Editing a minibinder against an Fe-S oxidoreductase

The target is an Fe-S oxidoreductase from Thermoproteaceae, possibly just one domain of the protein.

Target sequence: MSNVFKDLKYVEVSFKCTLCGLCCVNTRMELLPEDIERIEQLGYSLNYFAEFDEEYGVWRLKNINGHCVFFDEASKKCRIYENRPVGCRLYPLNYDDDYGVVVDKYCPQWGTVPVSEVKRLRPIVELFVRRIRETDEYVRVKRAGIRIHLRIH

The binder is a 65-residue minibinder, and it starts as: GKEYDIYIDIPDKKEAEFVFKSVIDGEPVYVVQKVDNIEDLTLEEIIEIALESLKEVKKYFEKNQ

The predicted pose of the binder on its target:
């Protein structure tokens, strides 16, 4: 587990990212302890870039004026791009508690992620989520609601 | 014919989550879309939005067959 997470900081999704910056808008990106340590080693204090989400029991990236704290509005680039949190490297792959690994249609280039890449990275996304949830503080939030299933031929 | 599934989840009545599924080479593949500001929409209207979104998602699934 821990040795695999050392390699996760180099993970990359093969798709046609245009660096549009939308994934940095109102980020809710969860941070691994290793992400926090790596960013602190760049010289940033924890309270500058992260906040603890008491509802879910996880650390998340902070936003300033509706964007991730590391987002440079002028260049539309992440100031720590080469040291991004693992979850940011996996985007637009995400995880749903009911369906598992999903492709997030919010990214304008979502459709350029090959299904072979989704399959290749599925176990890596699963490991990331497992690591996030291993903290003593983690709380899985369940919500009751309406569910509809449609089958289309 | 090709078969697709749409799961519509409305957990907190402020937003809906659409999950589109197709089975590709024996494995499920999921695409997720969140839709907010649904408080004034009927269930039929929410379903219509999901069906419209499926048109684009079908192209993705078919491209990856």
């Amino acid at each position: 587990m821990s040795n695999v997470f050392k390699d996760l900081k180099y993970v990359e999704v093969s798709f046609k990212c245009t660096l549009c910056g939308l994934c940095c808008v109102n980020t809710r990106m969860e941070l691994l302890p290793e992400d926090i340590e790596r960013i602190e080693q760049l010289g940033y204090s924890l309270n500058y870039f992260a906040e603890f989400d008491e509802e879910y029991g996880v650390w998340r990236l902070k936003n300033i004026n509706g964007h991730c704290v590391f987002f440079d509005e002028a260049s539309k680039k992440c100031r720590i791009y080469e040291n991004r949190p693992v979850g940011c490297r996996l985007y637009p792959l995400n995880y749903d508690d009911d369906y598992g690994v999903v492709v997030d249609k919010y990214c304008p280039q979502w459709g350029t992620v090959p299904v072979s890449e989704v399959k290749r990275l599925r176990p890596i996304v699963e490991l990331f989520v497992r690591r996030i949830r291993e903290t003593d503080e983690y709380v899985r939030v369940k919500r009751a609601g309406i569910r509809i299933h449609l089958r289309i031929h | 014919g090709k078969e697709y599934d749409i799961y519509i989840d409305i957990p907190d009545k402020k937003e809906a989550e659409f999950v589109f599924k197709s089975v590709i080479d024996g494995e499920p593949v999921y695409v997720v879309q969140k839709v907010d500001n649904i408080e004034d929409l009927t269930l039929e209207e929410i379903i219509e939005i999901a069906l419209e979104s499926l048109k684009e998602v079908k192209k993705y699934f078919e491209k990856n067959q």

The site includes the target's strand from I146 to I152, a stretch from D96 to K105, and a largely helical patch from W110 to R122. The binder's first and third strands run along the first two of these, and its helix reaches the patch. Residues numbered 65 or lower below are the binder's, and higher numbers are the target's.

All structures and binding outcomes here are computed predictions, not laboratory measurements. Each mutant is made from the working design, the best so far, and compared with it.

1. What does K2M do to a loop lysine that only grazes the target's I152 and H153? Predicted binding is essentially unchanged, and the edit is not kept. Methionine makes the same glancing contact, so this position probably contributes little with either side chain.

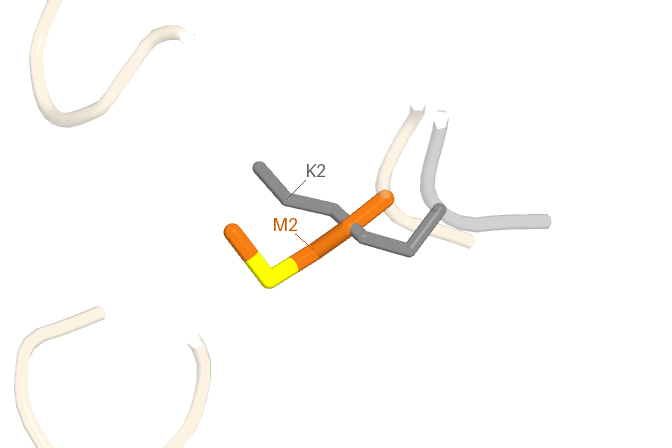
K2M, with no target residue near enough to draw; close-ups show the old side chain in gray, the new one in orange and target residues in blue. These views use one predicted model apiece and draw its polar contacts as dashes; the text goes by what most predictions agree on, which may be fewer bonds.

2. In the first strand, I6 rests against the target's L150 and shares a backbone hydrogen bond with it, while L54 in the helix touches I152. How does I6H+L54I fare? It is predicted to weaken binding greatly and is discarded. Neither new residue holds a steady target contact, and V32 and E56 lose their packing against D104 and W110. Polar histidine may suit this hydrophobic surface poorly, and isoleucine may not reach as leucine does, but their effects cannot be separated.

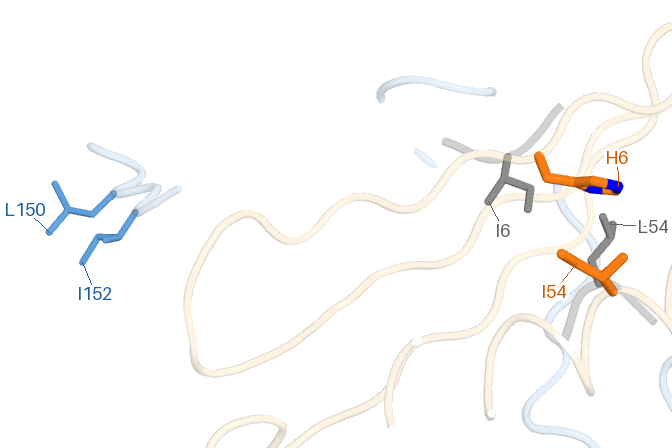
I6H+L54I beside target L150 and I152.

3. Y7, in the first strand, lies against the target's Y99 and H149. What follows from Y7V? Binding is predicted to weaken, so tyrosine stays. Valine touches both residues and also R147, but nearby D5 loses its hydrogen bond and packing with H149. A small side chain probably replaces the broad aromatic ring poorly, even when it touches more neighbors.

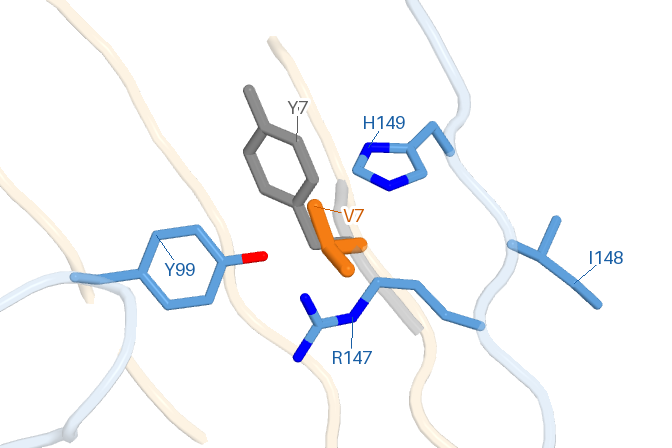
Y7V with target Y99, R147, I148 and H149.

4. In the third strand, V29 touches the target's V115, while V32 touches V102 and D104 and forms backbone hydrogen bonds with V103 and K105. What comes of V29I+V32A? The pair is predicted to strengthen binding and enters the working design. I29 now reaches K119 as well as V115, and A32 gives up D104 but keeps its other contacts. The gain could come from extra hydrophobic reach, from less bulk beside an aspartate, or from both.

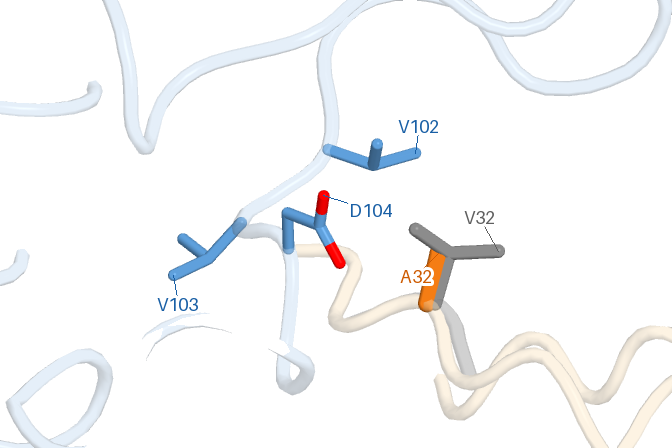
V32A with target V102, V103 and D104.

5. On the helix, E56 forms a salt bridge with the target's K105 and leans on W110. What happens when E56K reverses its charge? The prediction hardly moves, and glutamate is retained. Lysine loses the bridge and only brushes W110. The ion pair may be worth little, as is common where water competes for the charges.

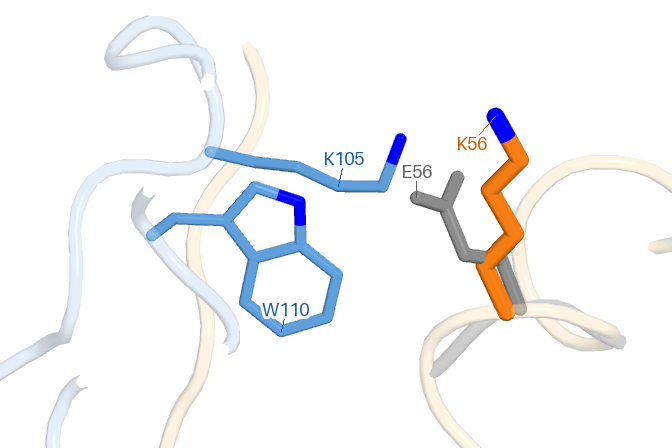
E56K near target K105 and W110.

6. D5, in the first strand, lies against the target's H149 and R151, with a hydrogen bond to the former and a salt bridge to the latter. Y30, in the third, contacts Y99 and V102 and pairs its backbone with V103. How does D5M+Y30G compare? Weaker binding is predicted, and both edits are dropped. M5 touches L150 and R151 without the polar bonds, and G30 keeps only its backbone pairing. New contacts from D9 to Y99 and from E17 to R143 do not compensate. Either edit could be responsible, and glycine also tends to destabilize strands.

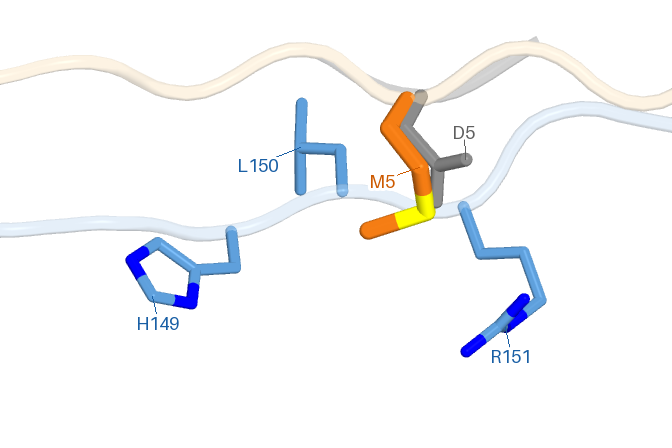
D5M with target H149, L150 and R151.

7. The loop residue E3 lies against the target's R151 and H153 and forms a salt bridge with R151. Does E3I make a difference? Very little to predicted binding, so it is left out. Isoleucine touches both residues without the bridge, suggesting that the charge is dispensable.

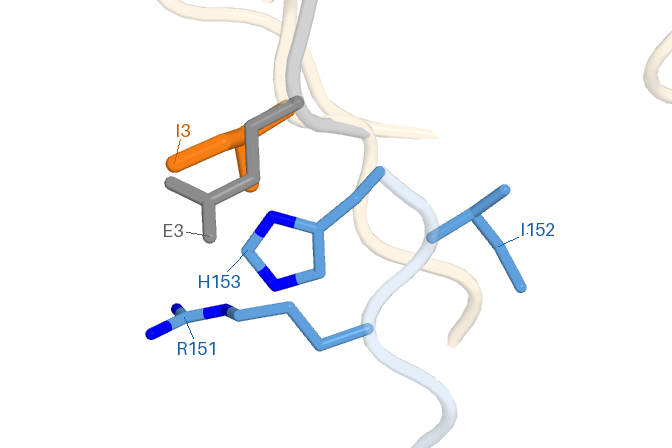
E3I beside target R151, I152 and H153.

8. E27, in the third strand, touches the target's K119 and forms a salt bridge with R122. What is the effect of E27S? Predicted binding holds level, and the working design stands. Serine keeps K119 but loses R122. Elsewhere, D9 and E17 gain salt bridges to R143 as P11 loses contact with it. The R122 bridge may be minor, or the new ones may offset its loss.

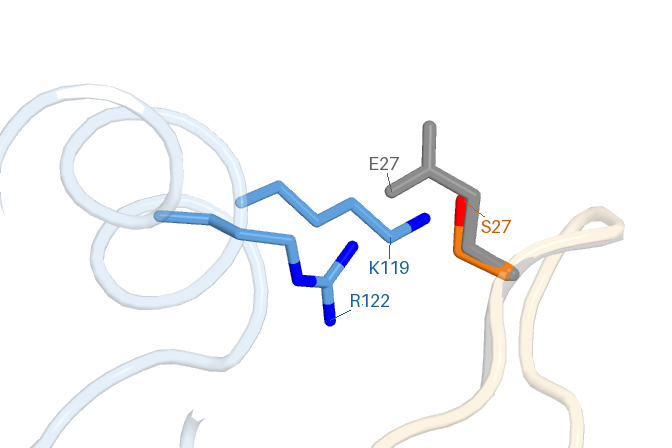
E27S with target K119 and R122.

9. What about Y7H+P11V, which replaces the tyrosine against the target's Y99 and H149 and a loop proline against R143? This mutant is predicted to weaken binding sharply and is set aside. The binder shifts on the target: H7 retains only Y99, V11 has no lasting contact, and E3 comes away from R151 and H153. The smaller ring, a loop loosened by losing proline, or both may unsettle the first strand.

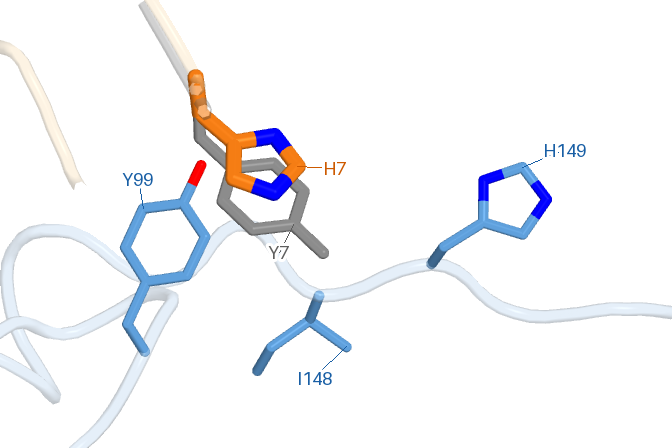
Y7H with target Y99, I148 and H149.

10. I8, in the first strand, meets the target through a backbone hydrogen bond with I148. What does I8L change? Binding is predicted to stay much the same, and isoleucine remains. Leucine preserves the bond and adds contact with L150. The two similarly sized hydrophobic residues appear to serve equally well.

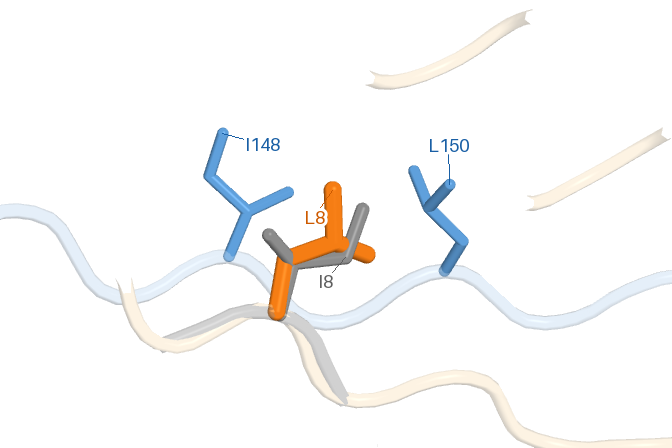
I8L beside target I148 and L150.

11. Q33, in the third strand, rests against the target's K105. How does Q33Y do? It makes no appreciable difference to predicted binding and is not adopted. Tyrosine also rests against K105, as E56 now does. The ring finds no new partner, which may be why its bulk adds nothing.

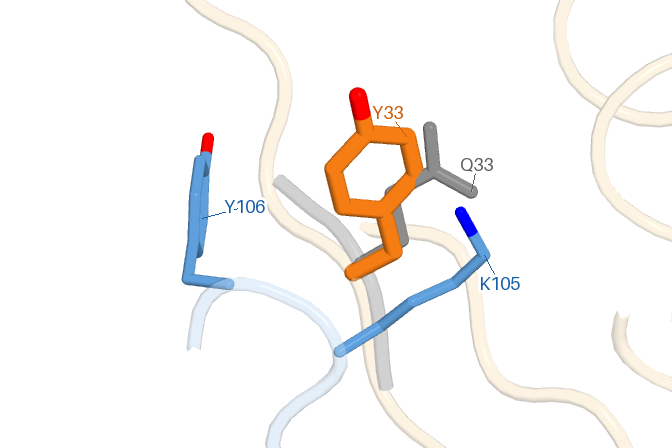
Q33Y near target K105 and Y106.

12. What happens with I8Q, again at the residue whose backbone pairs with the target's I148? A large loss of binding is predicted, so the edit is rejected. Q8 loses that bond and only skims G145 and I146. Further along, Y4 and I6 part from I152, and E3 from H153. Since leucine is tolerated, position 8 probably needs a hydrophobic side chain to keep the strand seated, even though its main contact is through the backbone.

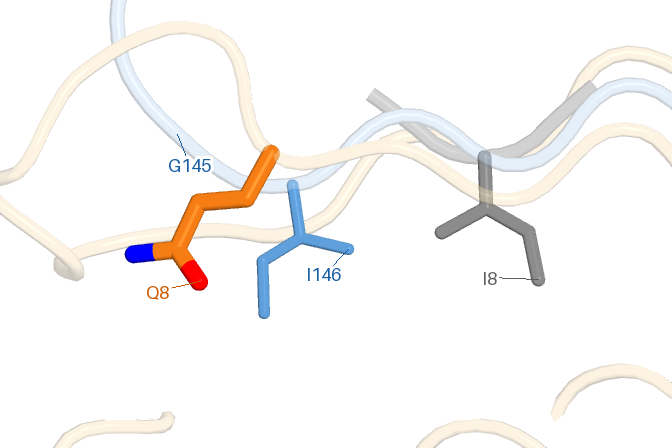
I8Q with target G145 and I146, the old binder laid onto the new pose.

13. Y4, in the first strand, shares a backbone hydrogen bond with the target's I152. Where does Y4A leave the design? About level in predicted binding, and the edit is not carried forward. Alanine keeps the bond, although I6 loses its packing with L150. Here the backbone seems to matter more than the ring.

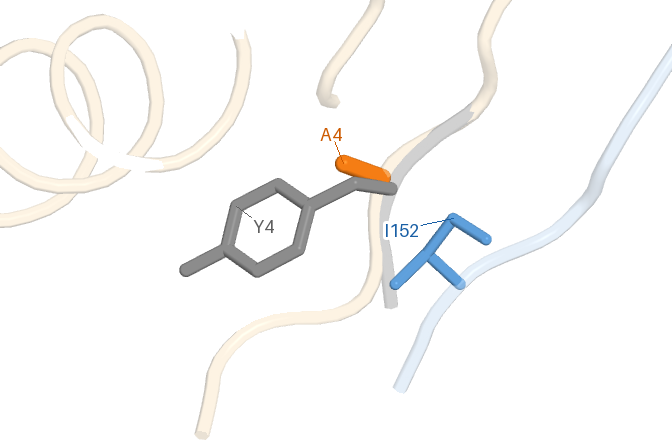
Y4A beside target I152.

14. L54, on the helix, contacts the target's I152. What does L54F bring? It is predicted to strengthen binding, and this mutant becomes the working design. Phenylalanine has the same partner, so the contacts alone do not explain the gain. Its larger hydrophobic face may fill the space beside I152 better.

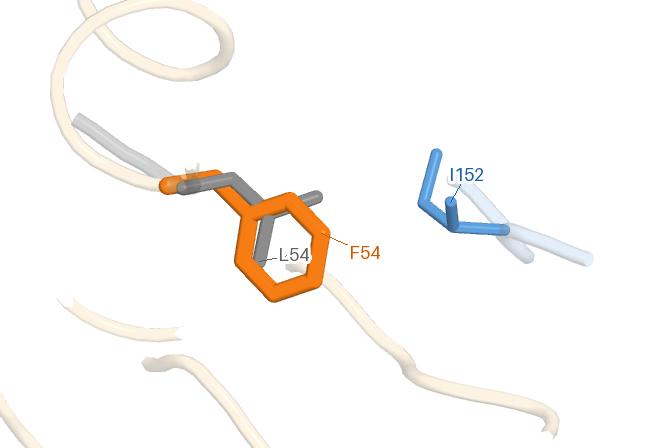
L54F beside target I152.

15. With Y7 against the target's Y99 and H149, and E56 in its salt bridge to K105, how does Y7T+E56M fare? The pair is predicted to weaken binding, and neither edit is kept. T7 hydrogen-bonds to Y99 and H149 and touches R147 too, while M56 loses the bridge and just grazes W110. D12 also gains a bridge to R143. The earlier Y7V and E56K results make the missing ring the likelier cause, though this mutant does not isolate it.

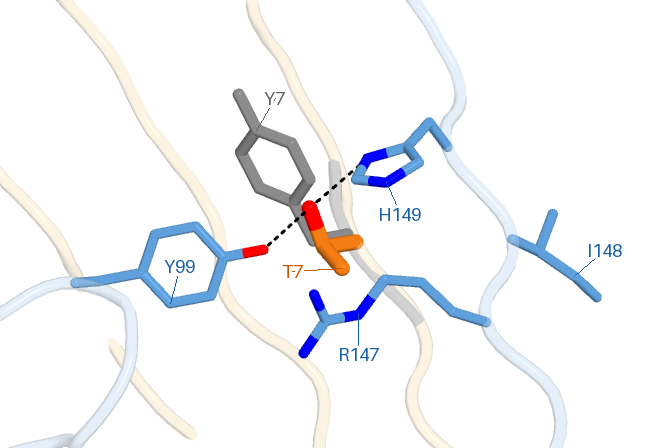
Y7T with target Y99, R147, I148 and H149.

16. V31, in the third strand, sits against the target's K105 and W110. What is the result of V31I? Predicted binding is about the same, so valine stays. Isoleucine adds contact with V103, and D5 now touches R151. There seems to be room for the extra carbon but little need for it.

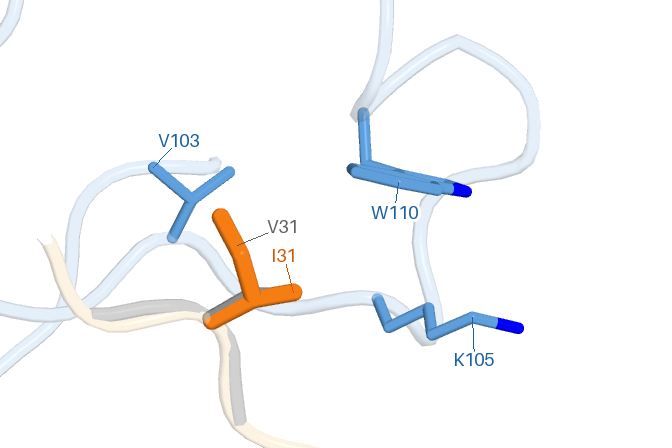
V31I with target V103, K105 and W110.

17. D9, in the first strand, lies against the target's R147 and forms a salt bridge with it, but is also near the negatively charged D98. What does D9F do? Stronger binding is predicted, and the edit joins the working design. The ring spreads across R143, A144, G145 and R147, and D5 gains contact with R151. Broader packing and relief from charge repulsion probably outweigh the lost bridge.

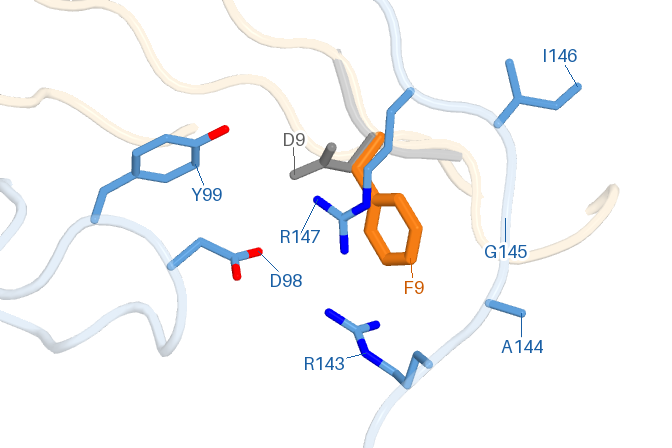
D9F with target D98, Y99 and R143 through R147.

18. In the third strand, Y30 contacts the target's Y99 and V102 and pairs its backbone with V103, while V31 touches K105 and W110. What follows from Y30F+V31P? It is predicted to weaken binding severely and is discarded. The binder can no longer be placed reliably, so no new contacts can be described. Proline is the likelier cause, since it lacks a backbone NH and distorts strands, but loss of the tyrosine hydroxyl is not tested alone.

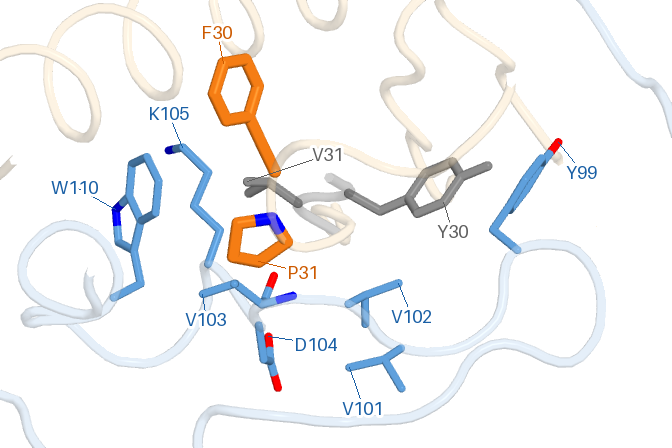
Y30F+V31P laid onto the earlier design's pose, with target Y99, V101 through K105, and W110.

The best design carries D9F+V29I+V32A+L54F. It is predicted to bind far more strongly than the starting design, with a confidently modelled interface.

Final sequence: GKEYDIYIFIPDKKEAEFVFKSVIDGEPIYVAQKVDNIEDLTLEEIIEIALESFKEVKKYFEKNQ

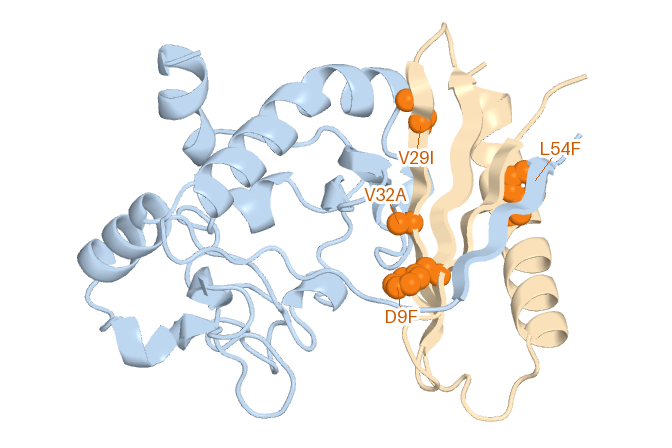
The final complex, with the target in pale blue, the binder in pale orange and the side chains that differ from the start as orange spheres.

The predictions favor a binder that pairs its backbone with both target edges: positions 4, 6, 8 and 10 along I152 to I146, and positions 30 and 32 along V103 to K105. Around that framework they favor isoleucine or leucine at 8, tyrosine at 7 against Y99 and H149, phenylalanine at 9 across the R143 to R147 stretch, and phenylalanine at 54 against I152. Isoleucine at 29 with alanine at 32 is favored as a pair, and valine or isoleucine suits 31. I6, D5, P11 and Y30 are worth keeping, though the evidence comes only from combined edits. Y60 also contacts W110, G111 and V115 but is untested.

Positions 2, 4 and 33 tolerate the replacements tried, and the salt bridges from 3, 27 and 56 each appear dispensable. The predictions argue against a polar residue at 8, a smaller side chain at 7 and, less certainly, histidine at 6 or glycine and proline in the third strand.